Side-chain recognition in a minibinder for a YlxR family protein

The binder covers a surface of a YlxR family protein from Chloroflexota where strands, loops and short helices meet. Arginine and lysine are abundant there, interspersed with hydrophobic side chains. The binder has 68 residues and faces this surface with three helices and their connecting loops.

Target sequence, possibly one domain of the protein: MAPKHVPMRTCVGCRQVKPKQAMMRIVRTVEGNVEIDPTGKKSGRGAYLCLKRGCWEKALRKKSLNYALKTELKPSEEELLRRFAETLPEEELTGLTWQEKANLLAALGTRSGED

Starting binder: PPFLYYYLFLDDDDGDGGGDAELAQALWDLFMSVLDEVNDENNGDANLETWMRTVDRKFEARYYERFA

Predicted structure:
């Protein structure tokens, strides 16, 4: 399905244009914090990354994510983003619902909580 | 600059997205090259406003050199 009304966004790691649901949103909240936003509903400036490790690594290394969000990343925020990127495969995950994306993020938090 | 954001964050049009794909890729490659250059030149300069302004200025200059 490719109706004109499907919201499309550009991955800040690889430039590919996809439905925003096919990617993970990273948001700079109105408080100035950077968070991973699986539902896409959090208020703030957003940027999008494909669900594959290389896109996240490139966006962090070259700082295209920083540019898109118009912000510096605090060390804790960068650490979270890098840790989440490490859970992603090299091949893109496709077809995930927002709940499945949220589960990926929650699993990362559960592992951190085990320590 | 506005045209930088337009090309970096361009939604794919239903009509002729394929016709712009080469230009969009070229602009993206240029943008990524400018990021590498500025990040290397600043040698870790953390001032966000200066960094973004430098990236914008260089991207615009390189765009006009190549595509004007």
């Amino acid at each position: 399905m490719a109706p004109k009304h499907v919201p499309m966004r550009t991955c800040v790691g690889c430039r590919q244009v996809k439905p925003k649901q096919a990617m993970m949103r990273i948001v700079r909240t109105v408080e100035g914090n950077v968070e991973i936003d699986p539902t896409g509903k959090k208020s703030g400036r957003g940027a999008y990354l494909c669900l594959k490790r290389g896109c996240w690594e490139k966006a962090l290394r070259k700082k295209s994510l920083n540019y898109a969000l118009k912000t510096e990343l605090k060390p804790s925020e960068e650490e979270l983003l890098r840790r989440f990127a490490e859970t992603l495969p090299e091949e893109e995950l496709t077809g995930l619902t927002w709940q499945e994306k949220a589960n990926l993020l929650a699993a990362l938090g559960t592992r951190s909580g085990e320590d | 600059p506005p045209f930088l954001y337009y090309y970096l964050f361009l939604d794919d049009d239903d009509g002729d997205g394929g016709g712009d794909a080469e230009l969009a890729q070229a602009l993206w490659d240029l943008f990524m090259s400018v990021l590498d250059e500025v990040n290397d030149e600043n040698n870790g300069d953390a001032n966000l406003e200066t960094w973004m302004r430098t990236v914008d200025r260089k991207f615009e200059a390189r765009y006009y050199e190549r595509f004007a």

All structures and binding effects described here are computed, and none is measured. Each trial makes substitutions in the best binder so far, called the reference, and is compared with it.

In the first trial, calculations indicate that D11M with N39Y strongly disfavors complex formation. In the reference, the binder's loop residue Asp11 only grazes target Met8 and Arg9, while Asn39, in helix 2, hydrogen-bonds to the backbone of target Lys62. Tyrosine may be too long to preserve that bond, but the variant has no reliable pose and the two effects cannot be separated.

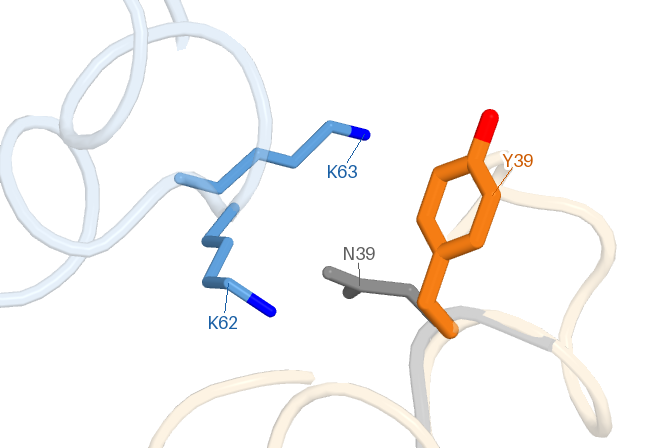
N39Y near target Lys62 and Lys63, with the variant laid onto the earlier pose, the old side chain gray, the new one orange and target residues blue. Each close-up shows one of several predicted models, with close polar atoms joined by dashes; the text counts only contacts that most of the models share.

With A46T in place, the binder is predicted to match the reference. Its Ala46 lies in a loop at the fringe of target Glu72, and threonine finds no lasting contact. The reference is unchanged.

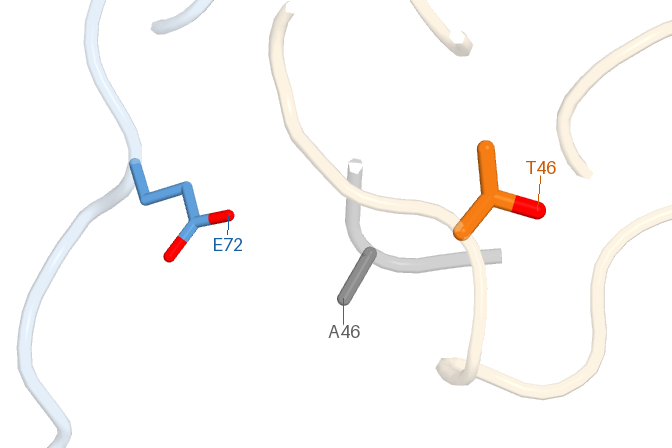
A46T beside target Glu72.

In a word, the prediction for F31Y with D36K is worse, and by a wide margin. In helix 2, binder Phe31 rests on target Tyr67, and Asp36 forms a salt bridge with target Lys62. Reversing that charge would set lysine against lysine, while the added hydroxyl could be costly to bury. No dependable pose emerges to distinguish these explanations.

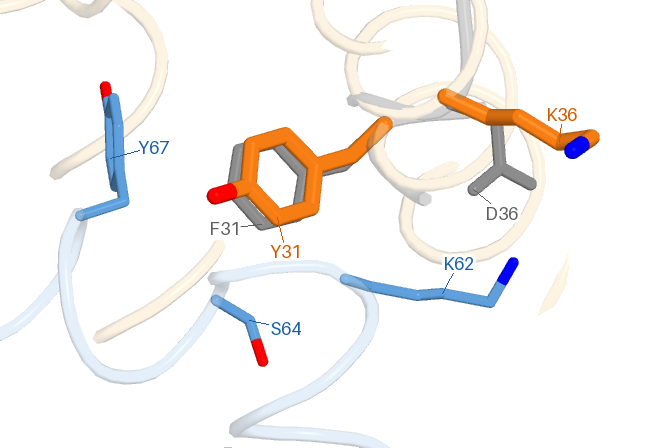
D36K and F31Y near target Lys62, Ser64 and Tyr67, with the variant laid onto the earlier pose.

Calculations indicate that A46V with L48V is roughly neutral toward complex formation. Binder Val46, like alanine, merely brushes target Glu72. In helix 3, shortening Leu48 to valine gives up target Lys70 but keeps Thr71 and Glu72. This edge appears to tolerate a smaller side chain, and neither substitution is kept.

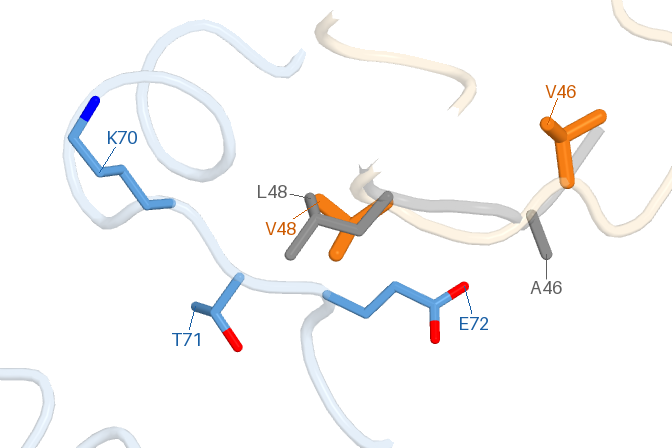
L48V and A46V near target Lys70, Thr71 and Glu72.

With L4F and L35D, the binder is expected to fall far short of the reference. Its Leu4, in helix 1, has no regular target contact, whereas Leu35, in helix 2, lies against target Ser64. Aspartate may bring a poorly solvated charge into that packing, although the paired change and the lack of a credible pose leave this uncertain.

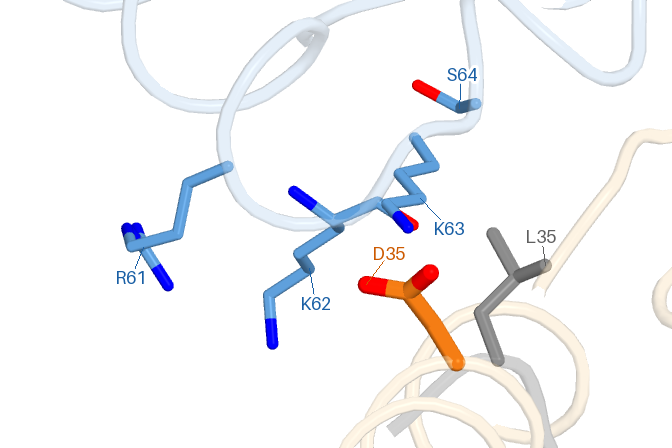
L35D near target Arg61, Lys62, Lys63 and Ser64, with the variant laid onto the earlier pose.

The computed verdict on M32F is worse. Binder Met32, in helix 2, packs against target Lys58, Lys62 and Ser64. The phenylalanine instead meets target Thr10 and Arg15 in a shifted pose. Binder Tyr5 moves from target Tyr67 to Arg45, and binder Leu10 loses its backbone hydrogen bond to target Thr10. In this setting, the rigid ring seems to be accommodated at the expense of existing contacts.

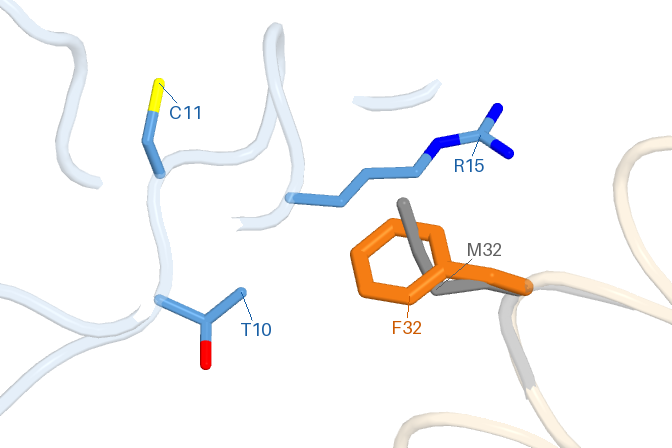
M32F near target Thr10, Cys11 and Arg15, with the old binder laid onto the new pose.

Calculations indicate that D12M has little effect on complex formation. The binder's loop aspartate skims target Met8, and methionine skims target Thr10 instead. The backbone hydrogen bond from binder Leu10 disappears with no evident penalty. The substitution is not retained.

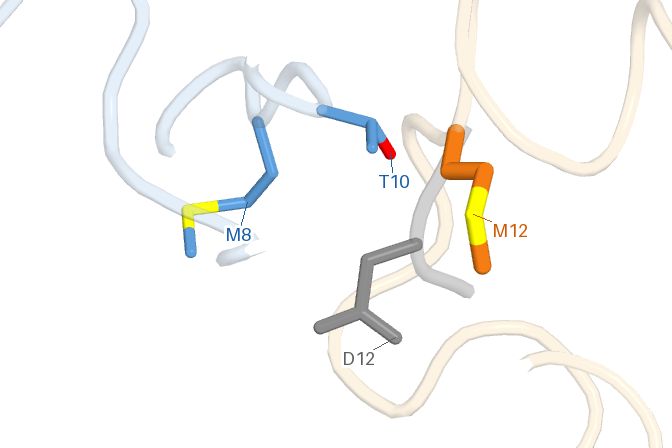
D12M near target Met8 and Thr10, with the old binder laid onto the new pose.

With L10P and L48F, the binder is predicted to outbind the reference. Its Pro10 gives up the backbone hydrogen bond to target Thr10 and only lightly touches that strand. Phe48 keeps leucine's contacts with target Lys70, Thr71 and Glu72 and extends to Asn66. Binder Tyr5 gains hydrogen bonds to target Arg45 and the Ala68 backbone, while binder Asp36 and Trp51 lose some packing. Proline may stiffen the loop and the ring may cover the edge more fully, but neither can be credited alone. This variant becomes the reference.

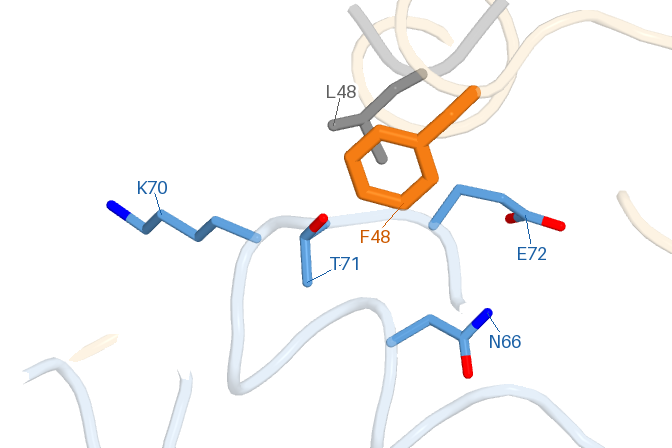
L48F against target Asn66, Lys70, Thr71 and Glu72.

For F9M with F31Y, the prediction is much worse. The binder's loop residue Phe9 spans target Val12, Tyr67 and Ala68, and methionine fails to reach Val12. Binder Tyr31 still rests on target Tyr67, but binder Tyr5 loses its hold on Tyr67 and Ala68. The aromatic cluster appears disturbed, though either substitution could be responsible.

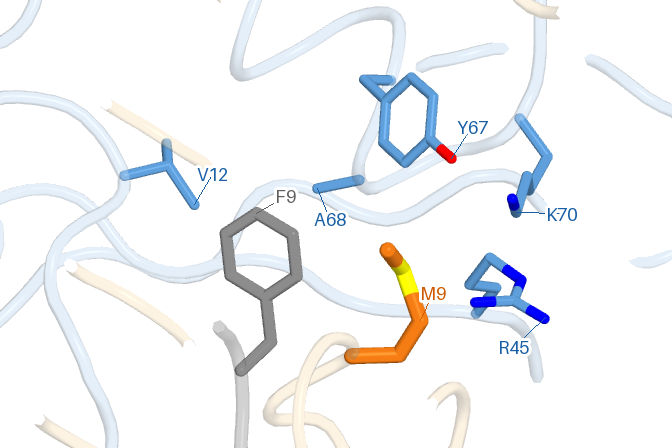
F9M near target Val12, Arg45, Tyr67, Ala68 and Lys70.

Calculations indicate that D16L is about neutral toward complex formation. Neither aspartate nor leucine at this binder loop position engages the target consistently in this pose, so the reference stands.

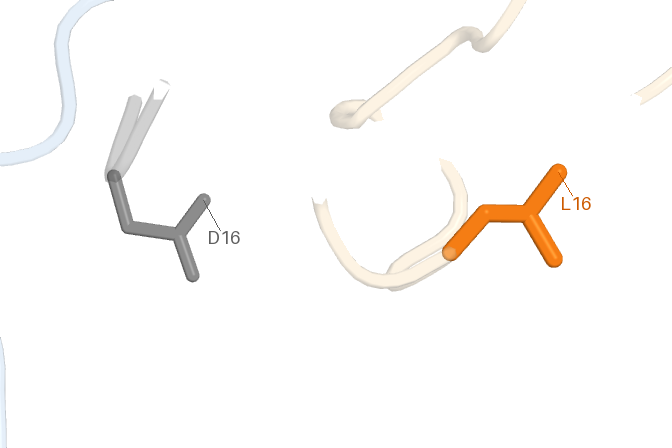
D16L, with the old binder laid onto the new pose and no target residue close enough to draw.

With M32F added to the binder carrying Pro10 and Phe48, the variant is predicted to outbind the reference. Methionine here touches target Lys58 and Lys62. The ring keeps both and adds Gly13, Arg15 and Ser64, presumably lying against the nonpolar stems of the basic side chains. The pose shifts, and the backbones of binder Phe9 and Asp11 hydrogen-bond to target Arg45 and Arg9, respectively. Some contacts are surrendered, including that of binder Phe9 with target Val12. The same substitution is unfavorable in the starting binder, so its value evidently depends on the surrounding sequence. It is carried forward in the new reference.

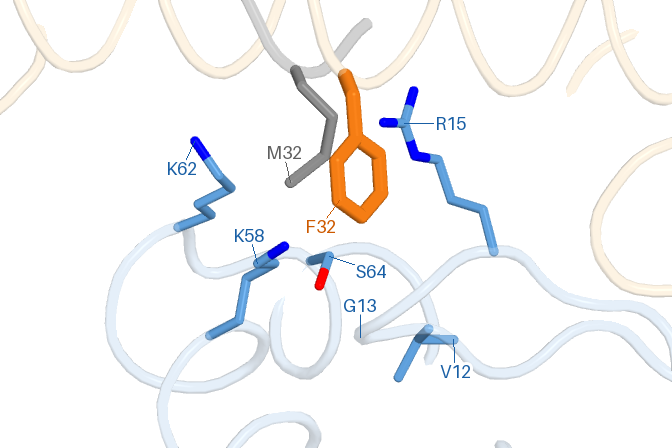
M32F among target Val12, Gly13, Arg15, Lys58, Lys62 and Ser64.

The computed verdict on D16L with V55I is far worse. In the current pose, binder Asp16 packs against target Met8 and hydrogen-bonds to its backbone, and leucine does neither. In helix 3, binder Ile55 touches target Tyr67 just as valine does. Binder Asp14 also loses its backbone bond to target Arg9. The earlier neutrality of D16L need not hold now that the loop is engaged, but this pair cannot establish its cost.

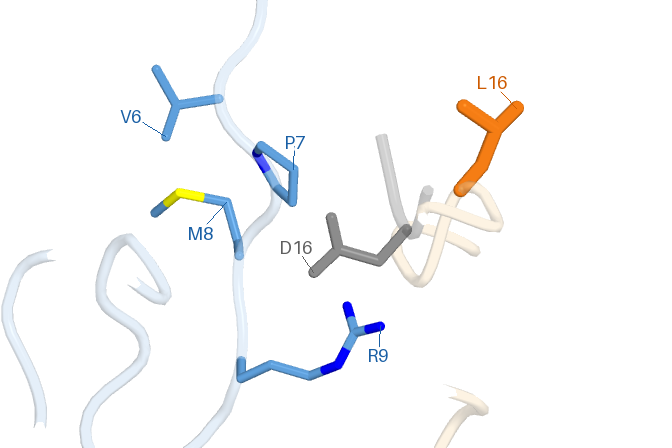
D16L near target Val6, Pro7, Met8 and Arg9.

Calculations indicate that Y5N strongly disfavors complex formation. Binder Tyr5, in helix 1, packs on target Tyr67, Ala68 and Lys70 and hydrogen-bonds to the Ala68 backbone. Asparagine offers only a hydrogen bond to Lys70, and the binder's loop loses bonds to target Arg45 and Arg9. A small polar group apparently cannot replace the broad face of the ring.

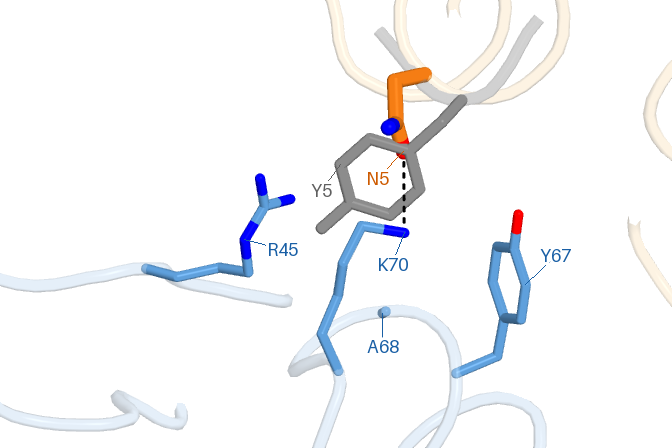
Y5N near target Arg45, Tyr67, Ala68 and Lys70.

With V55I alone, the binder is expected to underperform the reference by a large margin. Both side chains contact target Tyr67, so the local contacts do not explain the loss. Farther away, the binder's loop loses bonds to target Arg9 and Lys20, and new contacts form elsewhere. The extra carbon may crowd a close fit and displace the binder. This substitution could by itself account for the result of its pairing with D16L.

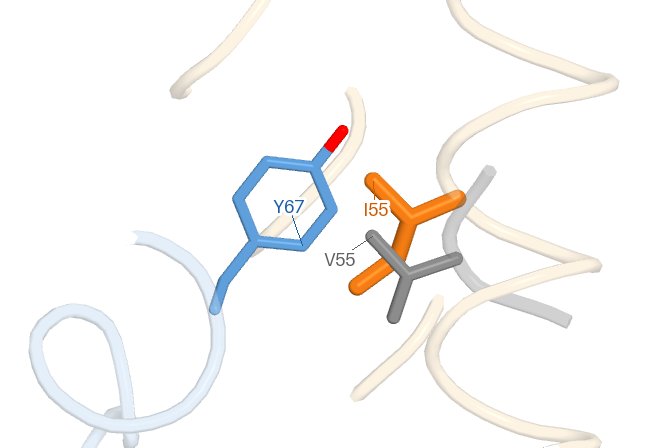
V55I against target Tyr67.

The prediction for F9A is much worse. Binder Phe9 packs against target Tyr67 and Ala68 while its backbone binds target Arg45, and alanine maintains none of these contacts. Binder Pro10 and Asp11 also lose contacts with target Arg9 and Arg45, respectively. Since alanine has the same backbone groups, the ring probably serves to hold the loop in position.

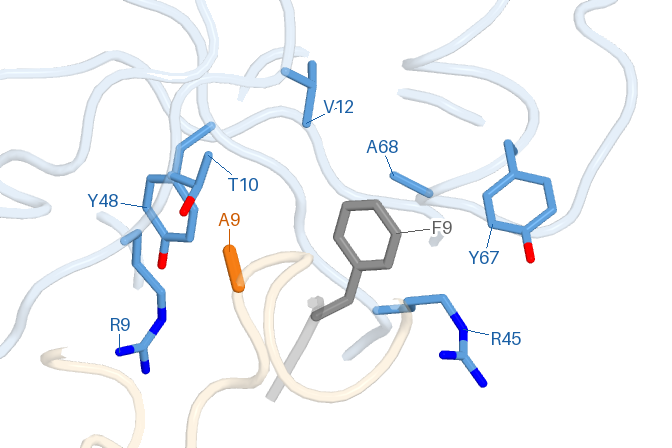
F9A near target Arg9, Val12, Arg45, Tyr67 and Ala68.

Calculations indicate that F32I disfavors complex formation. Of the target surface that binder Phe32 covers, from Arg15 to Ser64, isoleucine retains only Lys62. The pose shifts, and although binder Gln25 gains a hydrogen bond to target Arg15, the loop's backbone bonds from Phe9 and Asp11 are lost. Hydrophobicity alone seems insufficient in this setting without the ring's reach.

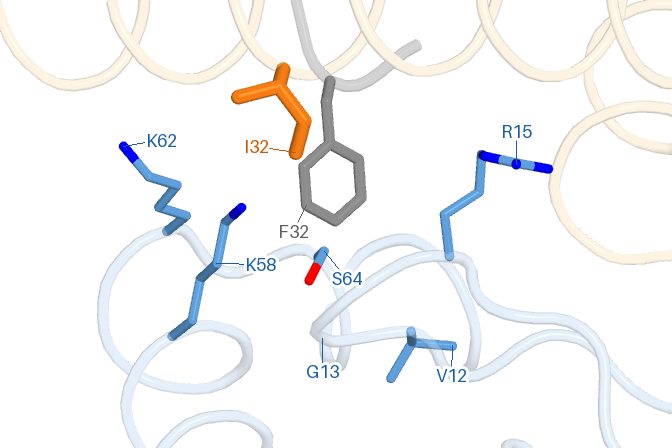
F32I near target Gly13, Arg15, Lys58, Lys62 and Ser64.

With L35A, the binder is predicted to bind far more weakly than the reference. Alanine cannot maintain leucine's contact with target Ser64, and binder Phe32 loses target Lys62. The salt bridge from binder Asp12 to target Lys20 also disappears. Leu35 probably supports the seating of helix 2, a reading consistent with the earlier variant containing L35D.

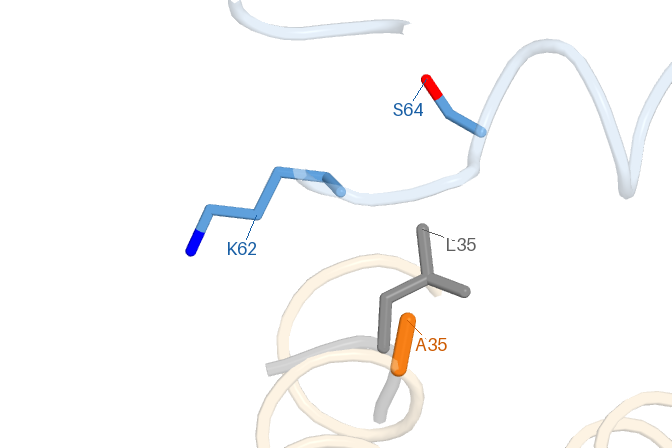
L35A near target Lys62 and Ser64.

The best design overall carries L10P, M32F and L48F. It is predicted to bind far better than the starting binder, with a confidently modelled interface.

Final binder: PPFLYYYLFPDDDDGDGGGDAELAQALWDLFFSVLDEVNDENNGDANFETWMRTVDRKFEARYYERFA

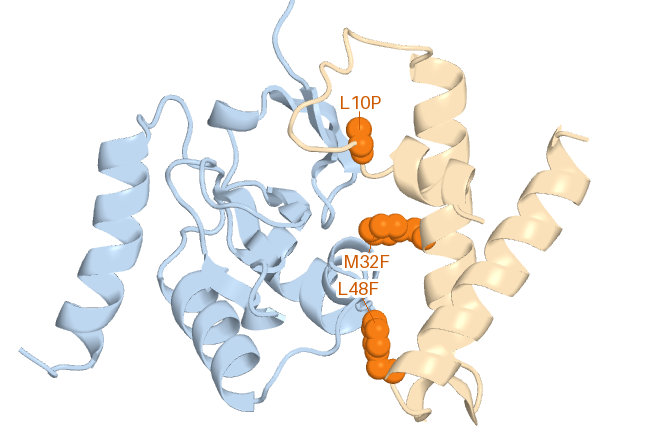
The final complex, with the target pale blue, the binder pale orange and the side chains that differ from the start as orange spheres.

The predictions favor a binder that encloses target Tyr67, using Tyr5, Phe9, Phe31, Trp51, Met52 and Val55, with a hydrogen bond from Asp56. Binder positions 5 and 9 favor aromatic rings over small side chains, and position 55 favors valine over even the slightly larger isoleucine. Along helix 2, the predictions favor leucine at 35 against target Ser64 and phenylalanine at 32 between target Arg15 and Lys62, the latter only in the binder that already has Pro10 and Phe48.

Around this core, the modelled interface meets the target's positive charge with acids. Binder Asp11 pairs with target Arg45, Asp12 with Lys20 and Arg25, Asp29 with Arg15, and Asp36 with Lys62, although their individual contributions in this pose are untested. Binder position 46 appears tolerant of small changes. The clearest things to avoid are trimming the side chains at binder positions 5, 9 and 35 and enlarging Val55. Tyrosine at 31 or 39 and charge reversal at 36 are also suspect, though they appear only in paired substitutions.